Designing a minibinder for a DUF4183 domain-containing protein

The binder covers a patch of strands and loops on its target, a DUF4183 domain-containing protein from Bacillales. The strands present aromatic side chains, while the loops contribute a proline-rich stretch, a methionine and a glutamate.

Target sequence: MVNHRNHRKIERQCACDCEDRFTWPRIKAIAVSSIPPPPVNFPDGTIIPTINRYFYIVTSDINLTNGATLAVSQFWDDNGNPATEFMIFNPNGYVNLYINAVMQEGGIYTLTPTSLTLSPDNSTIYRGTPIIIESLGFSTK

The starting design is a 71-residue minibinder with three helices: GFREKKERLRQYIKALIEQLEKGGYKRAARMFKRDLRQLEKVTDPLQLIIFIHKVLDVKQHFSPVFEEIDQ

All structures and binding outcomes here come from computation, and none from measurement. Each mutant is made from, and compared with, the best design so far, called the baseline. Mutations are always in the binder.

Is K54I an upgrade over the starting design for binding?

Prediction: No, it is a large downgrade. In helix 3, K54 lies against target Y94, and with isoleucine there the binder has no reliable placement. A short, branched side chain may be unable to follow the ring as the long lysine chain does.

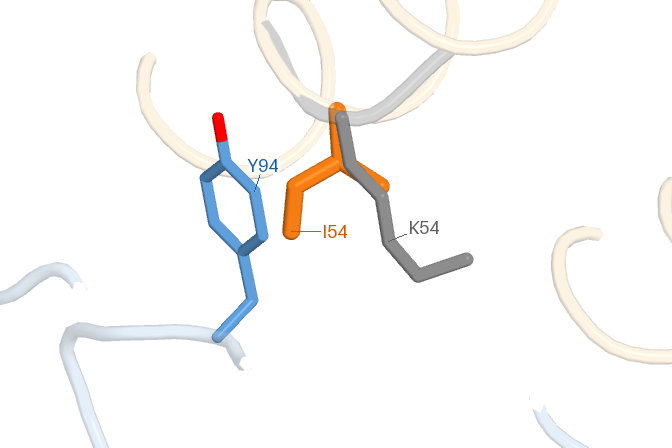
K54I beside target Y94, with the old side chain in gray, the new one in orange and the target in blue. In every panel, a dashed line is a polar contact in that particular model; only those that persist from model to model count as bonds in the text.

Does the E67I mutant retain less affinity than the baseline?

Prediction: Yes, far less. Neither residue at this loop position keeps a stable hold on the target, so the effect appears indirect. The binder shifts: its R27 gains a hydrogen bond to target Q104, but its D57 stops packing against Y94, and its H61 loses both V102 and a hydrogen bond to the M103 backbone.

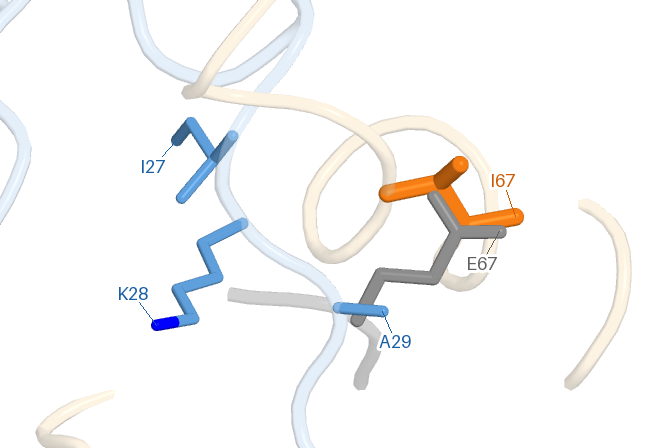
E67I with target I27, K28 and A29, the old binder overlaid on the new pose.

Is M31V deleterious to binding?

Prediction: Yes, severely. M31 in helix 2 touches target M103 and E105, whereas valine reaches only E105. The binder moves, and its R27 loses a hydrogen bond to the M103 backbone. Valine is probably too short for this site.

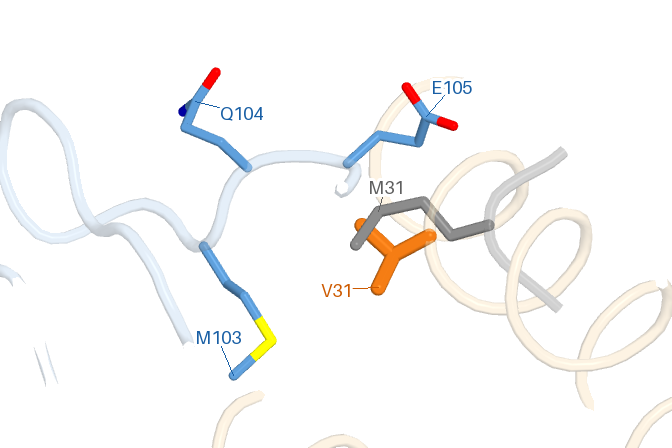
M31V with target M103, Q104 and E105.

H61Y: good idea or bad idea for binding?

Prediction: Neither, really, as binding holds steady. Tyrosine preserves this helix 3 position's contacts with target V102 and M103, including the backbone hydrogen bond, and adds Y98 in a shifted pose. The larger ring seems to fit without clear benefit, and H61 stays.

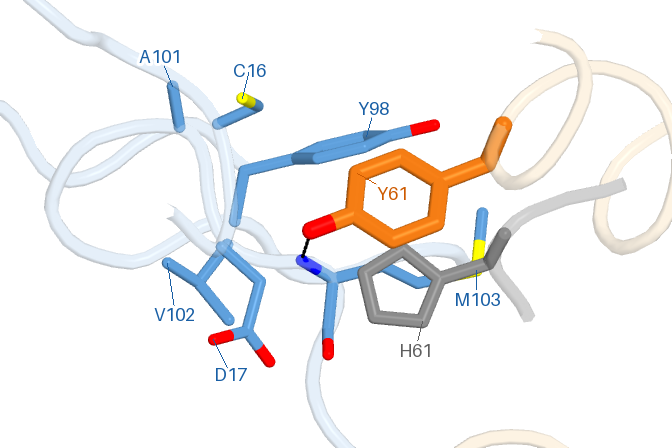
H61Y among target residues including Y98, V102 and M103.

Does L46E improve or worsen binding?

Prediction: It worsens it greatly. L46 in helix 3 only grazes target I47 and N92, and the glutamate mutant yields no trustworthy complex. Placing a charge near the nonpolar I47 may be costly.

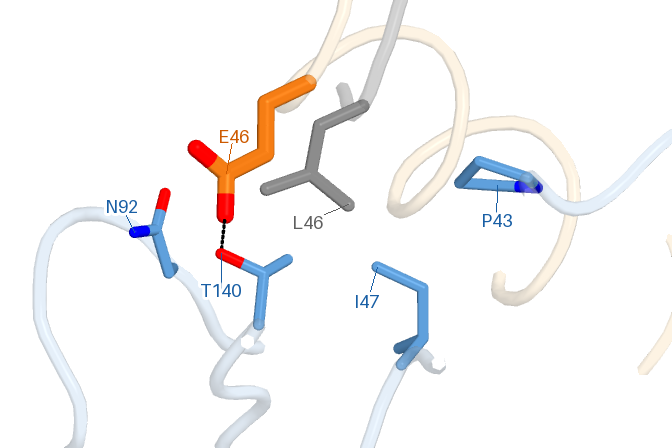
L46E with target P43, I47, N92 and T140.

Is E67Y an upgrade over the baseline?

Prediction: No, it is a sideways move, and it is not kept. The pose shifts, but tyrosine, like glutamate, makes no lasting target contact. The contacts at this position do not explain why it tolerates tyrosine and not isoleucine.

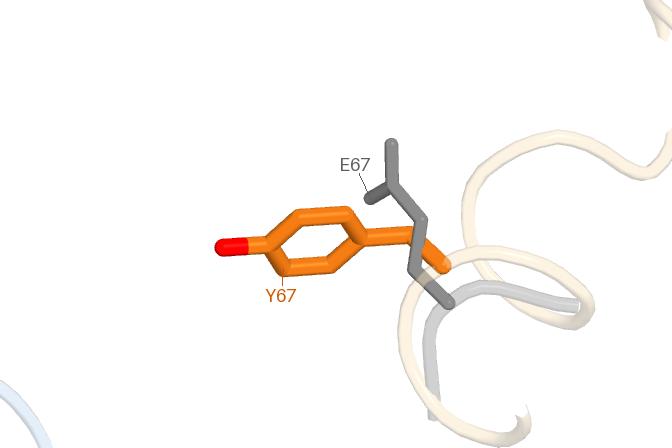
E67Y with the old binder overlaid on the new pose and no target residue near enough to draw.

Does the R30N mutant retain less affinity than the baseline?

Prediction: No, it retains about the same. R30 in helix 2 forms a salt bridge with target E105, which neutral asparagine only brushes. Binder R27 meanwhile trades its hydrogen bond to the M103 backbone for contacts with target D20 and R21. Either the salt bridge contributes little or the new contacts compensate. R30 stays.

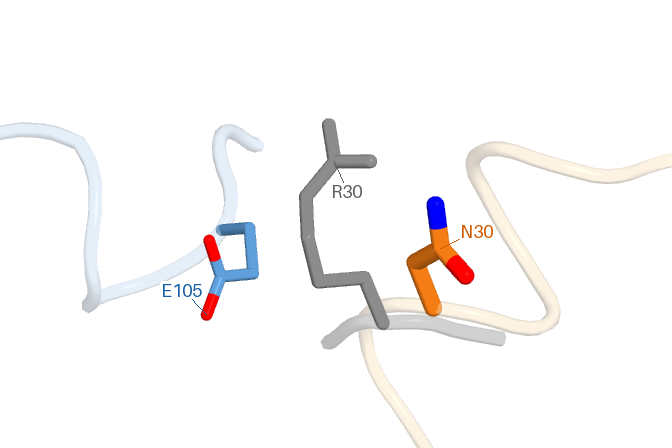
R30N beside target E105.

Is F66Y deleterious to binding?

Prediction: Yes, it is. F66 sits in a loop with no consistent target partner. Tyrosine skims target I27, and the binder shifts so that its L46 meets I47. These contacts leave the loss unexplained.

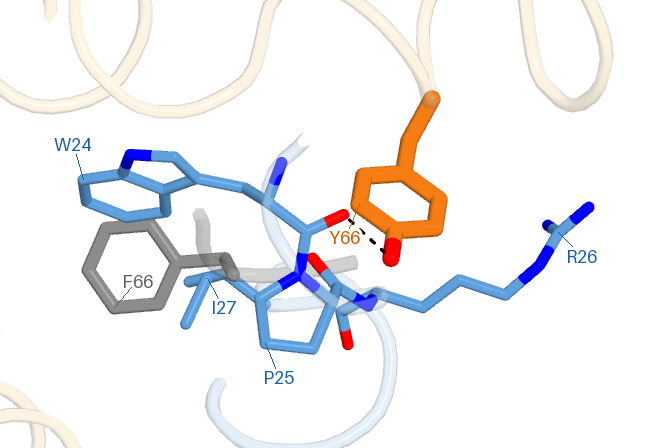
F66Y with target W24, P25, R26 and I27, the old binder overlaid on the new pose.

I50V: good idea or bad idea for binding?

Prediction: Neither; binding is about level. Despite a shift in pose, valine covers the same target residues from helix 3 as isoleucine: N92, G93, Y94 and F138. The extra carbon seems dispensable, though the baseline keeps I50.

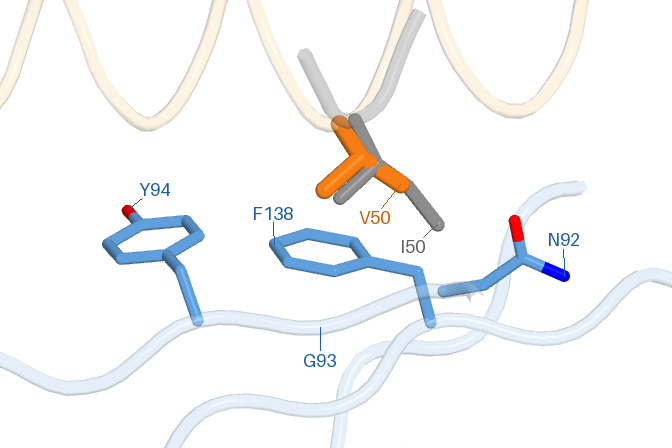
I50V with target N92, G93, Y94 and F138.

Does H61R improve or worsen binding?

Prediction: It worsens it. Arginine hydrogen-bonds to target Y98 and still touches M103, but gives up V102 and the bond to the M103 backbone. Binder D57 also loses its packing against Y94 as the pose changes. Since histidine and tyrosine fare alike, a ring that can bond to that backbone seems preferred.

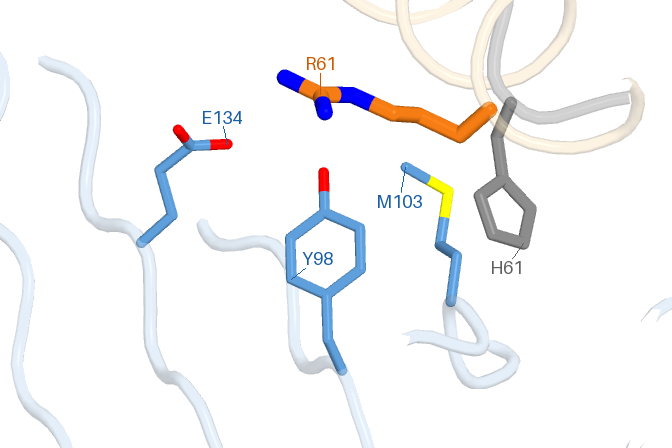
H61R with target Y98, M103 and E134, the old binder overlaid on the new pose.

Is D70F an upgrade over the baseline?

Prediction: No, it is a steep downgrade. D70, in the binder's tail, makes only glancing contact with target V32 and S33, yet the mutant finds no dependable binding position. So faint a contact does not account for the drop.

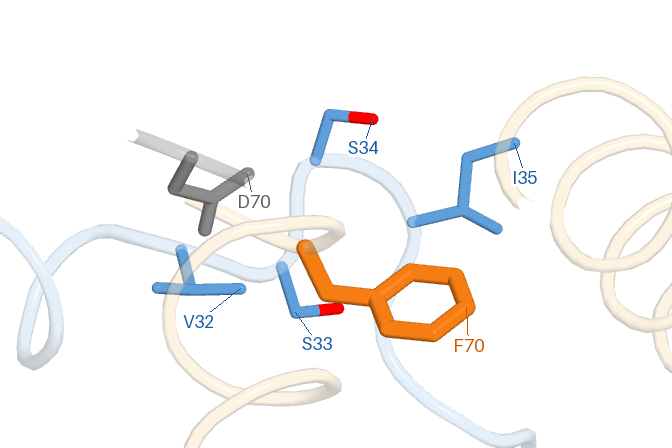
D70F with target V32, S33, S34 and I35, the mutant overlaid on the earlier pose.

Does the F66I mutant retain less affinity than the baseline?

Prediction: No, it holds roughly as much. Isoleucine finds target A29, where phenylalanine has no regular partner. The binder moves, bringing its Q19 to A31, its R27 to R21 and its Y25 into a hydrogen bond with the R26 backbone. These additions bring no net gain, and F66 stays.

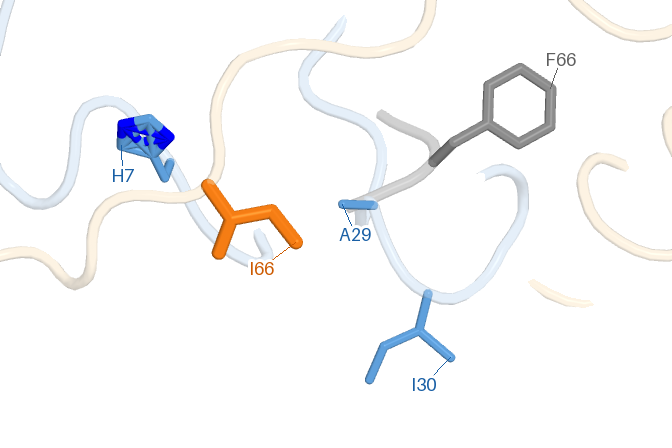
F66I with target H7, A29 and I30, the old binder overlaid on the new pose.

Is L46F deleterious to binding?

Prediction: No, it is advantageous, and this mutant becomes the baseline. Where leucine hardly reaches target I47 and N92, phenylalanine rests against both and extends to F138, S139 and T140. Binder Q19 also picks up V32. The broad nonpolar ring probably fills space that leucine leaves open and that a charged glutamate suits poorly.

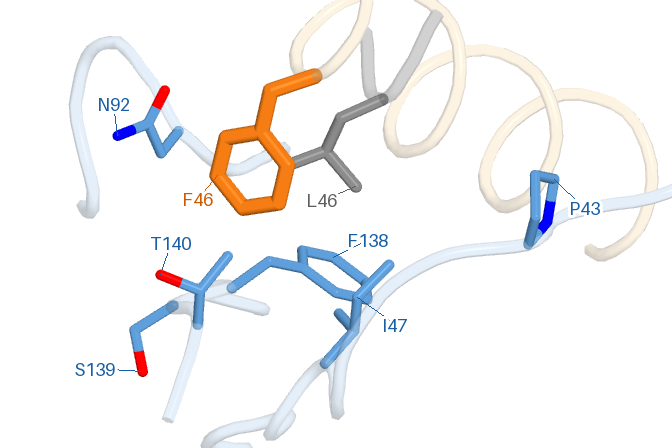
L46F with target P43, I47, N92, F138, S139 and T140.

M31F: good idea or bad idea for binding?

Prediction: Bad idea; binding drops below the L46F baseline. Phenylalanine keeps target M103 and E105 and adds Q104, but the binder shifts. Its R8 loses P39, its Q19 loses V32, and its Y25 loses a hydrogen bond to the K28 backbone. The rigid ring may fit only at the expense of contacts elsewhere.

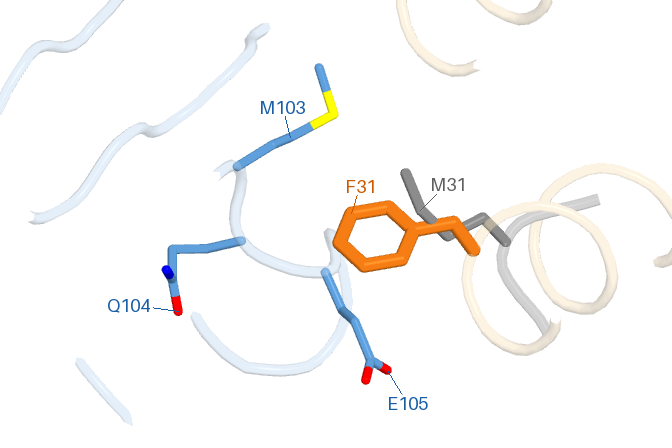
M31F with target M103, Q104 and E105.

Does M31D improve or worsen binding?

Prediction: It worsens it sharply. Methionine spans target M103 and E105, while aspartate leaves the binder without a credible docking position. A short acidic side chain would likely cover M103 poorly and repel E105.

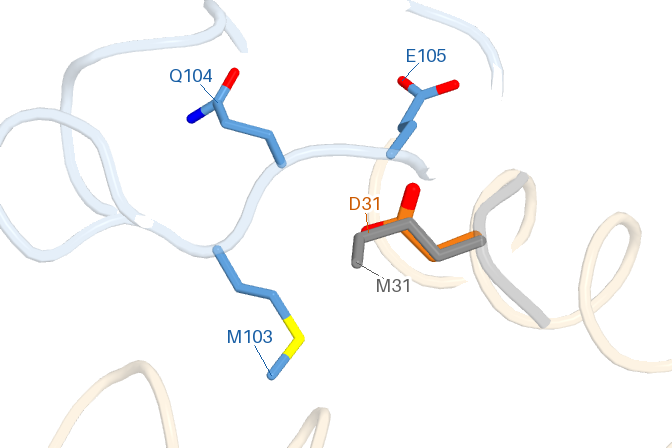
M31D with target M103, Q104 and E105, the mutant overlaid on the earlier pose.

Is H53Y an upgrade over the baseline?

Prediction: Yes, it is an upgrade, and it joins L46F in the baseline. H53 in helix 3 touches target F138 and has a backbone hydrogen bond with Y94. Tyrosine lacks that bond but nestles among V40, I47, Y94 and F138, a hydrophobic patch that plausibly suits the larger ring. Binder F46 gains F42, I49 gains V40, and V65 pairs its backbone with target I30, although helix 1 and the tail give up some contact.

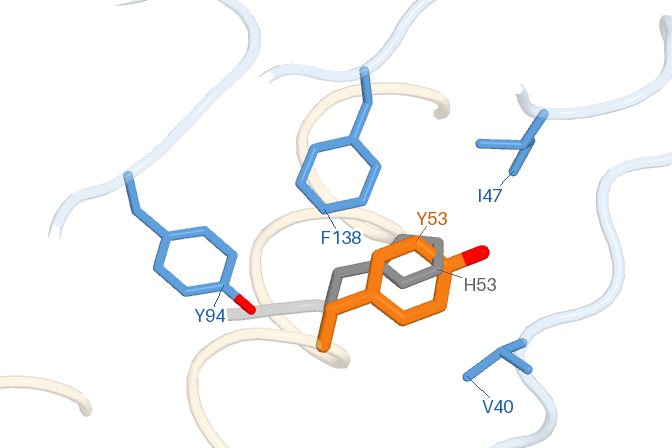
H53Y with target V40, I47, Y94 and F138.

Does the M31L mutant retain less affinity than the baseline?

Prediction: Yes, it retains less, so M31 stays. Leucine keeps target M103 and E105 and adds Q104. Binder Y25 and R27 gain contacts, but P64 loses target I27 and V65 loses its backbone bond with I30. Together with the valine, phenylalanine and aspartate results, this suggests that the site prefers a long, flexible, unbranched nonpolar chain.

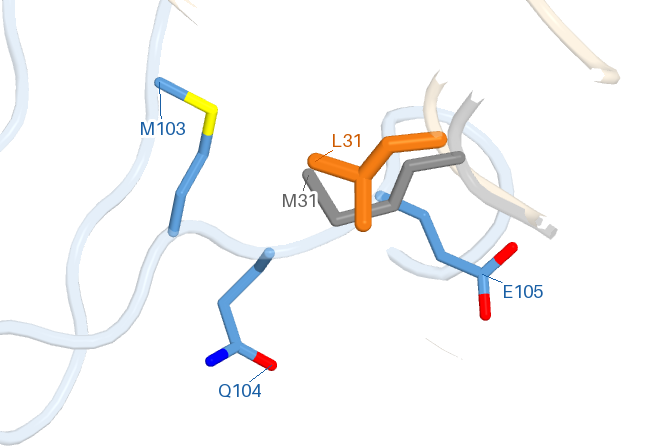
M31L with target M103, Q104 and E105.

The best design overall carries L46F and H53Y, and is predicted to bind far better than the start.

Final sequence: GFREKKERLRQYIKALIEQLEKGGYKRAARMFKRDLRQLEKVTDPFQLIIFIYKVLDVKQHFSPVFEEIDQ

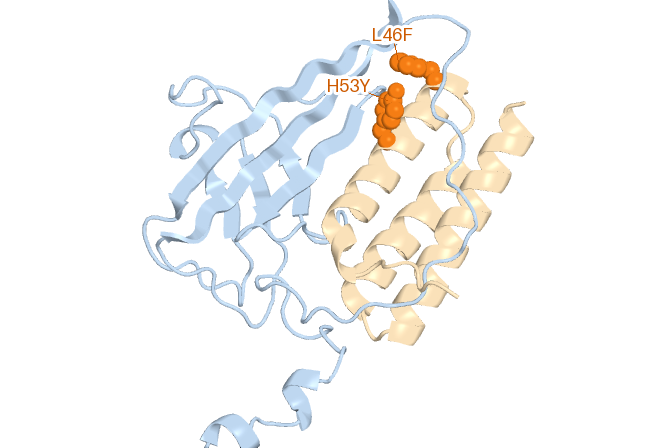
The final complex, with the target in pale blue, the binder in pale orange and the L46F and H53Y side chains as orange spheres.

What does this target want from a binder?

The predictions favor aromatic side chains on helix 3, with F46 and Y53 covering the hydrophobic surface around target I47 and F138. Between them, position 50 accepts isoleucine or valine, while K54 is best left against target Y94. Around target M103, they favor a flexible methionine at binder position 31 and a hydrogen-bonding ring, histidine or tyrosine, at 61. Helix 1 lies along the target's prolines, though no mutant tests it, and the salt bridge from binder R30 appears optional.

The predictions disfavor acidic residues at 31 or 46, branched or aromatic replacements for M31, isoleucine at 54 and arginine at 61. They also call for care in the binder's tail, where E67I, F66Y and D70F weaken modelled binding even though the original residues have little target contact in the starting design.